# Fitting a nanobody to an acidic patch on a Streptomyces protein

How does a binder grip a surface where negative charges lie beside greasy side chains and exposed backbone? Carboxylates are costly to strip of water, hydrophobic groups favor burial, and backbone hydrogen bonds demand close alignment. That is the problem posed by this site on nucleoid-associated protein HA039_15255 from Streptomyces liangshanensis. Every structure and outcome here comes from computation, not measurement.

Target sequence, possibly one domain of the protein: MSQLLQQAQQMQAGLLAAQRELTELAIEGSAGGGAVRVTVDGALQLKHVFIAPEAADPNDTEHLARLILTATENARASARETATSALLPAIADTLTHGIRQHLDPRHPNAAQRPRPTPE

Starting nanobody, numbered sequentially along the chain: QVQLVESGGGSVQAGGSLRLSCAASGRTFRLYSMAWFRQAPGKERENVAVILFIGDSTYYAESVKGRFTISRDNAKNTVYLQMNSLKPEDTAVYYCAATRIYGEELLEEGDFSYWGQGTQVTVSS

The two are predicted to dock like this:
Amino acid sequence: MSQLLQQAQQMQAGLLAAQRELTELAIEGSAGGGAVRVTVDGALQLKHVFIAPEAADPNDTEHLARLILTATENARASARETATSALLPAIADTLTHGIRQHLDPRHPNAAQRPRPTPE
Amino acid sequence: QVQLVESGGGSVQAGGSLRLSCAASGRTFRLYSMAWFRQAPGKERENVAVILFIGDSTYYAESVKGRFTISRDNAKNTVYLQMNSLKPEDTAVYYCAATRIYGEELLEEGDFSYWGQGTQVTVSS
Repeated sequence: MSQLLQQAQQMQAGLLAAQRELTELAIEGSAGGGAVRVTVDGALQLKHVFIAPEAADPNDTEHLARLILTATENARASARETATSALLPAIADTLTHGIRQHLDPRHPNAAQRPRPTPE
Repeated sequence: QVQLVESGGGSVQAGGSLRLSCAASGRTFRLYSMAWFRQAPGKERENVAVILFIGDSTYYAESVKGRFTISRDNAKNTVYLQMNSLKPEDTAVYYCAATRIYGEELLEEGDFSYWGQGTQVTVSS
């Protein structure tokens, strides 16, 4: 089994673990001062909708529909922000480490030699 | 699974300050909303402060607003509670708690899945 195959399998395992972490989150967005609250997970799957009785006016269902849409968009925006801010640094660290090893695969004792100064 | 260990509790005179720390280990700390709760003898445990995992938004109980500050250091996997202008009624066991829930309202005790052992804070007159 080549080292490239092992590295690819490790990256795949890391991405699956990160995706599982996202699906375990509960991210709520709201509208109407909290009268409508929508919960999604980090993968944007809708999990729960709460509607306060005062928001459920049978004579104005269009307002309720707009509150639901607004709360959903707020929840999804928070979920996208979470994926960006929580996961991108971990992914960047993995890529930087792999790139550094690829570009500079020095023998361990070579790393201990003093670096020449440009002067 | 997350393990939480509080520290920084102790005794202080009224008007003094203390800083509590809660070190988290285990799963990714950045994906947890964190909170401090407290329980005085003979009373129900109450939410003191919350810091959410998105935007580090914070919420406080009315009894501590302006005196307590919750903060987090994601690089050290640590959440803090800076307690200033302490009063005897702040005497309690303080608990650190964690959840994977983000919400725009103050999170309730039942929303938190992970709890520390607690640290005693005593404020004397």

In the starting model, the binder's Arg27 and Arg100 form salt bridges with target glutamates, while its Leu31, Phe53 and Ile54 rest against helices and a loop. Its CDR3 runs along the target strand from Ala26 to Glu28. Each round alters the incumbent, the best design so far, and is compared with it.

## Round 1: R30K

Is R30K neutral for binding? No, it is predicted to be detrimental. The binder's Arg30, in CDR1, only grazes the target's Ser85 and Ala86, yet the lysine variant has no reliable docked position. The charge is unchanged, and such light contacts do not explain the loss. The starting design remains the incumbent.

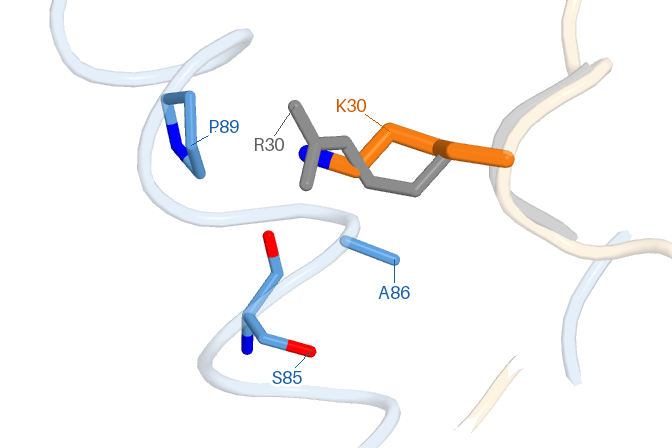
R30K overlaid on the earlier pose near the target's Ser85, Ala86 and Pro89, with the old side chain gray, the new one orange and target residues blue. These views use one predicted model apiece and draw its polar contacts as dashes; only those that persist from model to model count as bonds in the text.

## Round 2: G55L, E104H and E105Y

With G55L, E104H and E105Y together, does the binder become less sticky? Yes, in the prediction. In the incumbent, Gly55 of CDR2 skims the target's Glu81. In CDR3, Glu104 lies against the target's Gly29 and hydrogen bonds to its Ser30, while Glu105 brushes its Gly34 and Arg37. The variant finds no convincing placement. All three replacements are dropped, and none can be singled out as the cause.

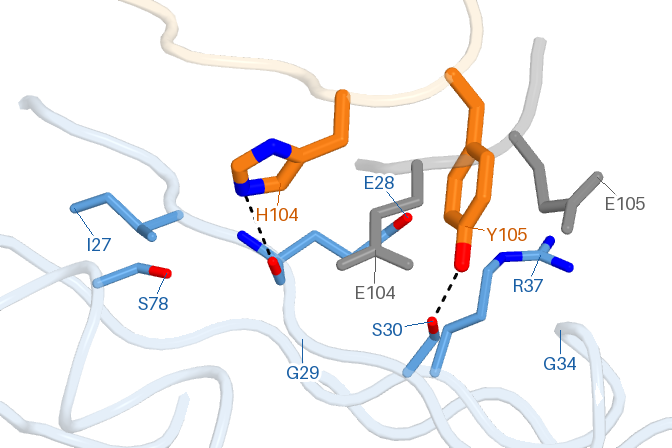
E104H and E105Y beside the target's Ile27 to Ser30, Gly34 and Arg37.

## Round 3: F53V

What is the net effect of F53V? A predicted loss in binding. The binder's Phe53, in CDR2, presses its ring against the target's Leu25 and Thr82. With valine the complex is uncertain, probably because a short, branched side chain cannot cover both. Phenylalanine stays.

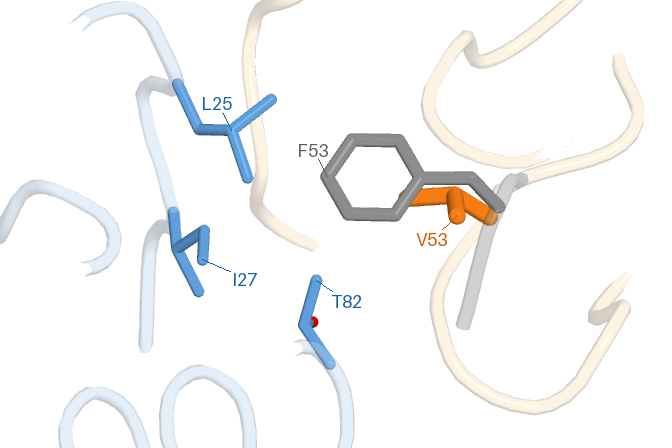
F53V superimposed on the earlier pose, with the target's Leu25, Ile27 and Thr82.

## Round 4: T28E

Is T28E a neutral change? No, the modelled effect is harmful. The binder's Thr28, in CDR1, sits at the fringe of the target's Glu21. Glutamate would bring one negative charge toward another, which may be why no dependable pose emerges. The replacement is discarded.

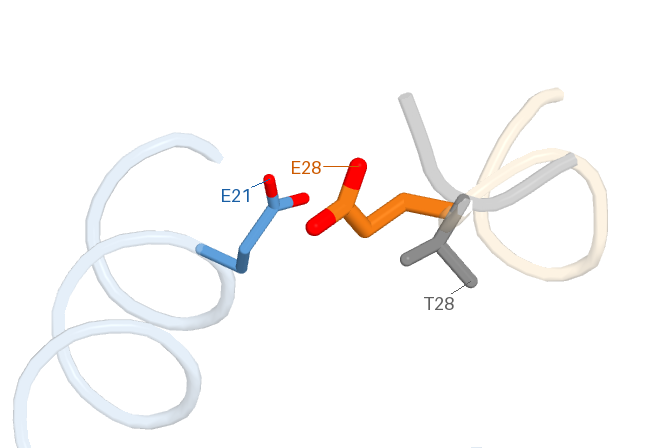
T28E placed on the earlier pose beside the target's Glu21.

## Round 5: I54K

Does I54K make the binder less sticky? Yes, weaker binding is expected. The binder's Ile54, in CDR2, nestles against Ser78, Glu81 and Thr82 on a target helix. Lysine could in principle pair with Glu81, but the variant cannot be placed with confidence. This position seems to need compact hydrophobic bulk more than charge, and isoleucine is retained.

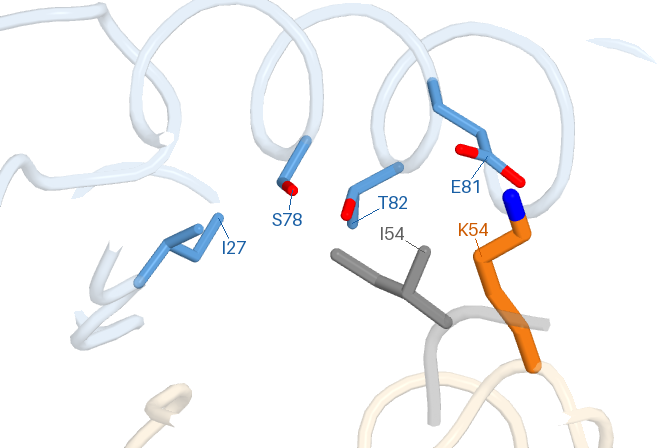
I54K overlaid on the earlier pose, with the target's Ile27, Ser78, Glu81 and Thr82.

## Round 6: F53L

What does F53L do to binding overall? It gives a computed net loss. Leucine is larger than valine and still hydrophobic, yet it too leaves the docking unresolved. Together, the two replacements suggest that the target's Leu25 and Thr82 suit a broad, flat ring. The incumbent is unchanged.

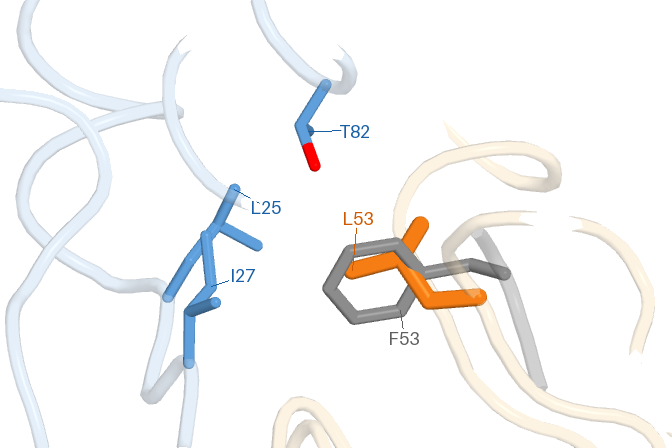
F53L laid over the earlier pose near the target's Leu25, Ile27 and Thr82.

## Round 7: G55R

Is G55R neutral as far as binding goes? No, it is predicted to be beneficial. Where the binder's glycine hardly reaches the target's Glu81, arginine lies along that side chain and forms a salt bridge with it. Its length and positive tip plausibly account for the gain. Elsewhere, the binder's Glu104 adds a hydrogen bond to the backbone of the target's Ser30, and Glu105 also bonds to that serine. This variant becomes the incumbent.

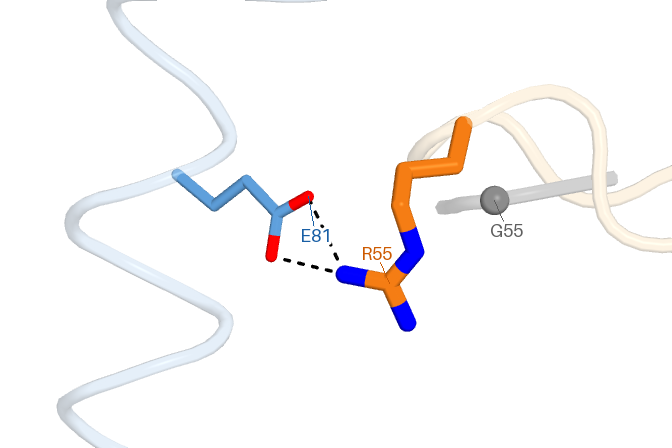
G55R beside the target's Glu81.

## Round 8: R100L, Y102W and E104M

With R100L, Y102W and E104M, does the binder lose stickiness? Yes, the prediction is much worse. In the incumbent's CDR3, Arg100 forms a salt bridge with the target's Glu24, Arg100 and Tyr102 pair with the backbone of its strand, and Glu104 bonds to its Ser30.

The variant docks differently. Leu100 meets the target's Pro89 and Ala90, Met104 meets its Gln10, and Trp102 settles among residues including its Met11, Leu15, Leu87 and Ile91. The greasier loop appears to trade strand pairing for a less favorable hydrophobic site, though the three effects cannot be separated here. None is kept.

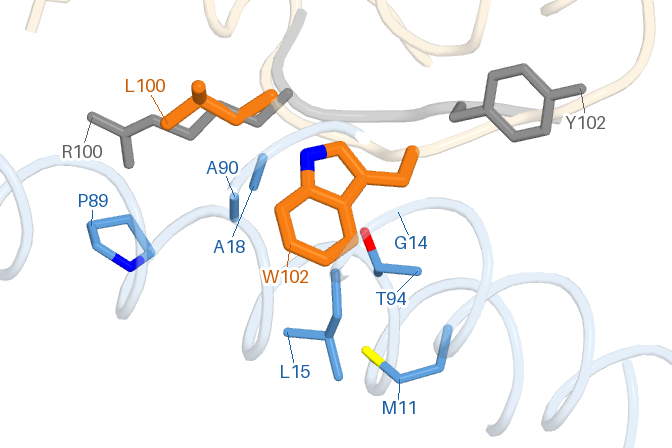
Y102W and R100L, with the old binder laid onto the new pose, near the target's Met11, Leu15, Pro89, Ala90 and Thr94.

## Round 9: R100K

What is the net effect of R100K alone? A large predicted loss. Besides its salt bridge, the binder's Arg100 leans on the target's Glu24 and Leu25 and shares a backbone hydrogen bond with its Ala26. Lysine preserves the charge but yields no trustworthy pose. Arginine's flat guanidinium group, able to donate hydrogen bonds in several directions, is probably what is missed, and it stays.

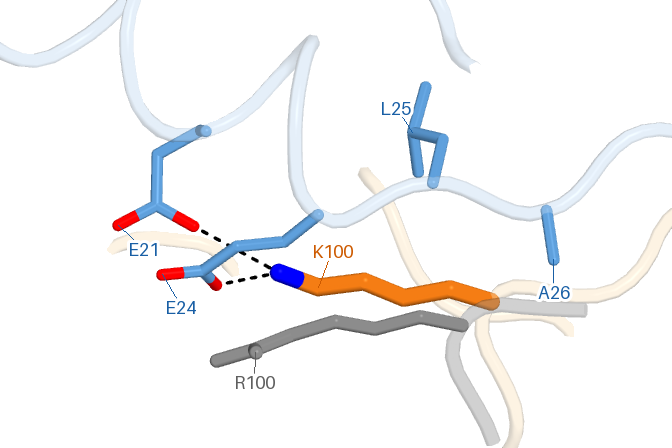
R100K among the target's Glu21, Glu24, Leu25 and Ala26.

## Round 10: T28S, E105G and G110S

Are T28S, E105G and G110S neutral as a set? No, they are computed to help. The binder's Thr28 by now both touches and hydrogen bonds to the target's Glu21, and serine keeps only the bond. Gly105 gives up glutamate's bond to the target's Ser30, while position 110, in CDR3, makes no lasting contact either way. The binder also loses packing from Arg100 to Glu24 and from Tyr102 to Ser78, along with Glu104's bond to the Ser30 backbone.

These contacts do not explain the gain. Removing a negative charge near an acidic target may help, but no replacement is isolated. All three pass into the new incumbent.

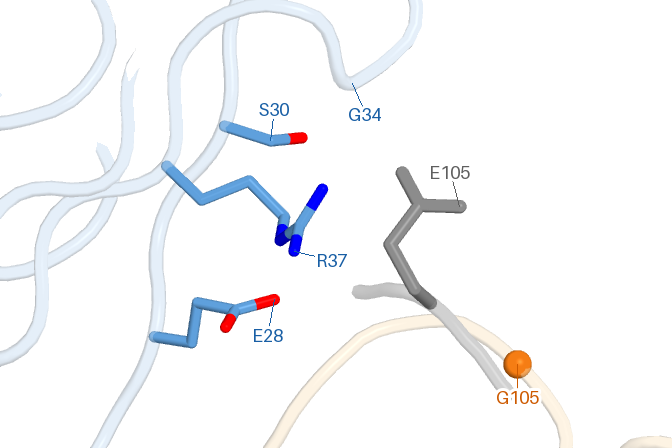
E105G near the target's Glu28, Ser30, Gly34 and Arg37.

## Round 11: R55G

Does R55G leave the binder less sticky? Yes, far less, according to the prediction. Restoring glycine removes the side chain that packs and pairs with the target's Glu81, and no clear pose remains. The incumbent evidently depends on Arg55, which is retained.

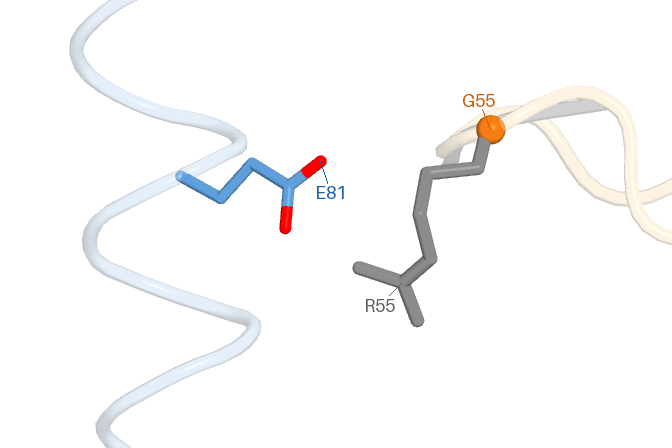
R55G superimposed on the earlier pose beside the target's Glu81.

## Round 12: R55Y

What is the net result of R55Y? A large expected loss in binding. Tyrosine offers bulk and a hydroxyl but cannot form a salt bridge with the target's Glu81, and the placement is again unreliable. With glycine also faring poorly, the likely requirement is reach combined with positive charge. Arg55 stays.

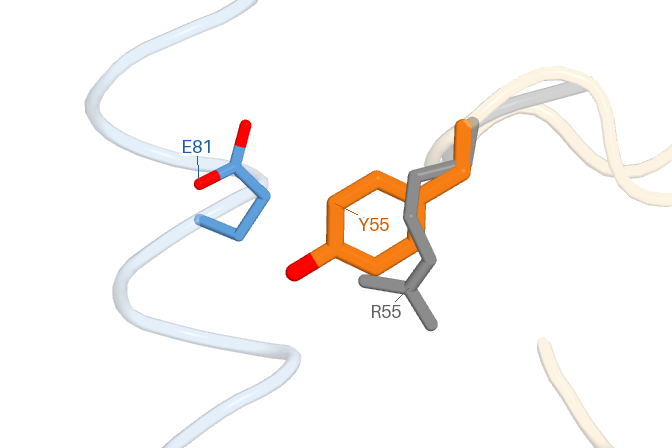
R55Y next to the target's Glu81.

## Round 13: R100S

Is R100S neutral for binding? No, it is predicted to be very detrimental. The incumbent's Arg100 bridges the target's Glu21 and Glu24 and rests on its Leu25. Serine is too short and uncharged to do the same, and the variant has no credible docking. Like lysine, it appears unable to stand in for arginine and is rejected.

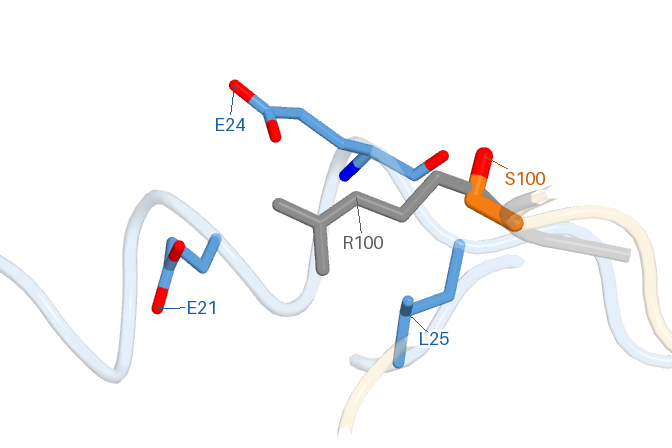
R100S with the target's Glu21, Glu24 and Leu25.

## Round 14: I101G

With I101G, does the binder become less sticky? Yes, modelled binding falls sharply. Isoleucine and glycine alike only graze the target's Ala26, but the pose shifts. The binder's Tyr102 regains the target's Ser78, while Phe53 loses its contact with Ile27. Direct contacts hardly explain so large a drop, and glycine may instead loosen CDR3 between two residues that pair with the strand. Ile101 is kept.

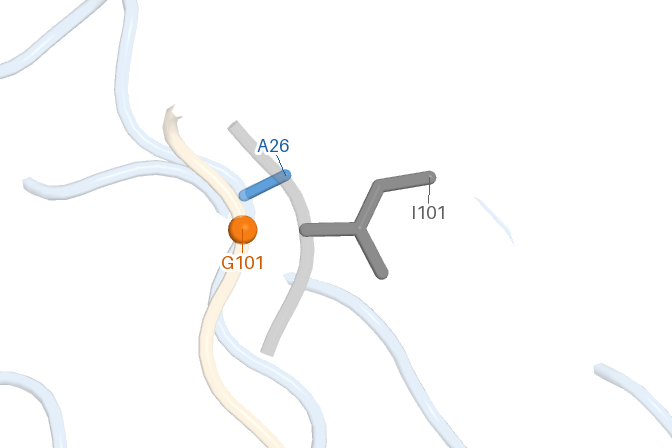
I101G beside the target's Ala26.

## Round 15: G103R

What is the net effect of G103R? A predicted gain in binding. The binder's Gly103, in CDR3, scarcely meets the target's Glu28, whereas arginine packs against it as the pose shifts. No salt bridge between them appears, so added contact and general attraction to an acidic surface are the plausible reasons. This variant takes over as the incumbent.

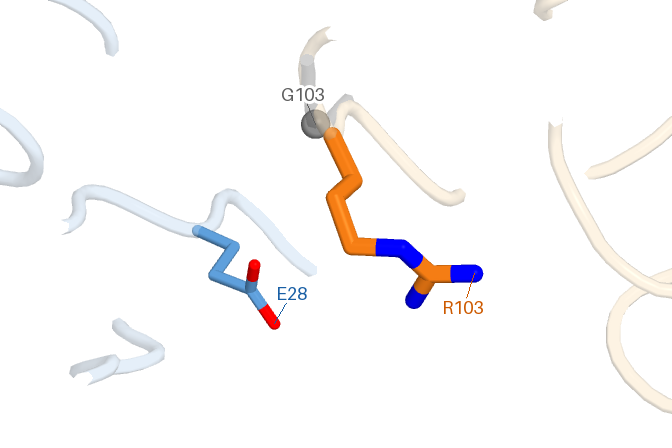
G103R beside the target's Glu28.

## Round 16: Y102W

Is Y102W by itself a neutral change? Yes, predicted binding is about the same. Either ring lies on the target's Ile27, and the backbone bonds to its Ala26 and Glu28 persist. The pose shifts, tryptophan also reaches the target's Ser78, and the binder's Arg103 gains a salt bridge with Glu28, yet these additions bring no clear benefit. The incumbent keeps tyrosine.

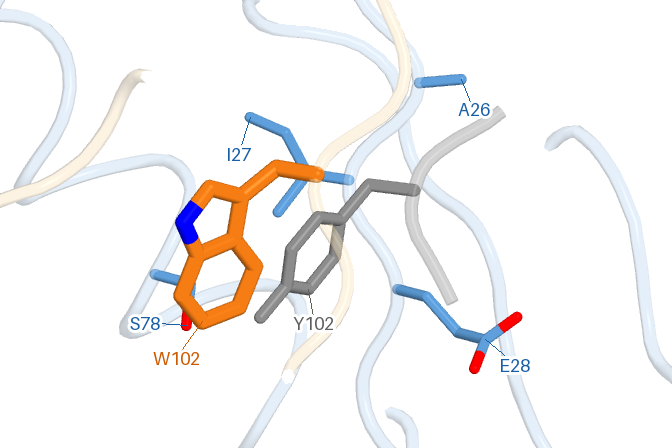
Y102W with the target's Ala26, Ile27, Glu28 and Ser78.

## The resulting design

Which design is best overall? The one from round 15, carrying T28S, G55R, G103R, E105G and G110S. It is predicted to bind far better than the starting nanobody, with a confidently modelled interface.

Final sequence: QVQLVESGGGSVQAGGSLRLSCAASGRSFRLYSMAWFRQAPGKERENVAVILFIRDSTYYAESVKGRFTISRDNAKNTVYLQMNSLKPEDTAVYYCAATRIYREGLLEESDFSYWGQGTQVTVSS

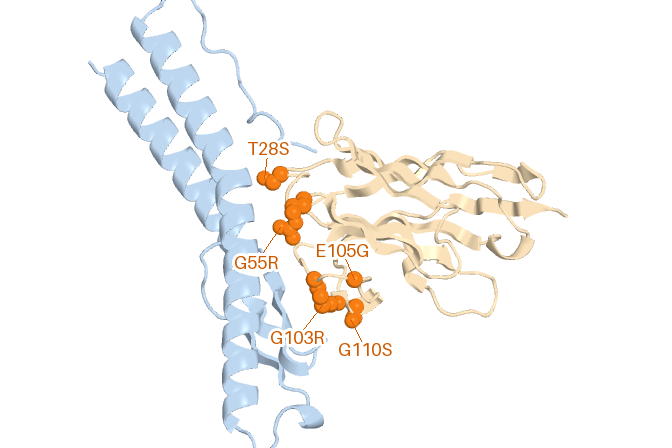
The whole final complex, with the target pale blue, the binder pale orange and side chains that differ from the start as orange spheres.

## What does this target want from a binder?

The predictions favor arginines placed at particular target glutamates: Arg100 between Glu21 and Glu24, Arg55 at Glu81, and Arg103 against Glu28. They also favor a hydrophobic center, with the binder's Phe53 covering Leu25, Ile27 and Thr82, and its Ile54 on the neighboring helix. In CDR3, the backbone at positions 100 and 102 pairs with the target strand, with isoleucine preferred to glycine at 101 and either tyrosine or tryptophan at 102. A small hydroxyl side chain at binder position 28 suits the target's Glu21.

The predictions disfavor glutamate at binder position 28, smaller aliphatic residues at 53, glycine or tyrosine at 55, serine at 100, and making several CDR3 contact residues greasier at once. Positive charge alone is not enough, since lysine fares worse at 30, 54 and 100.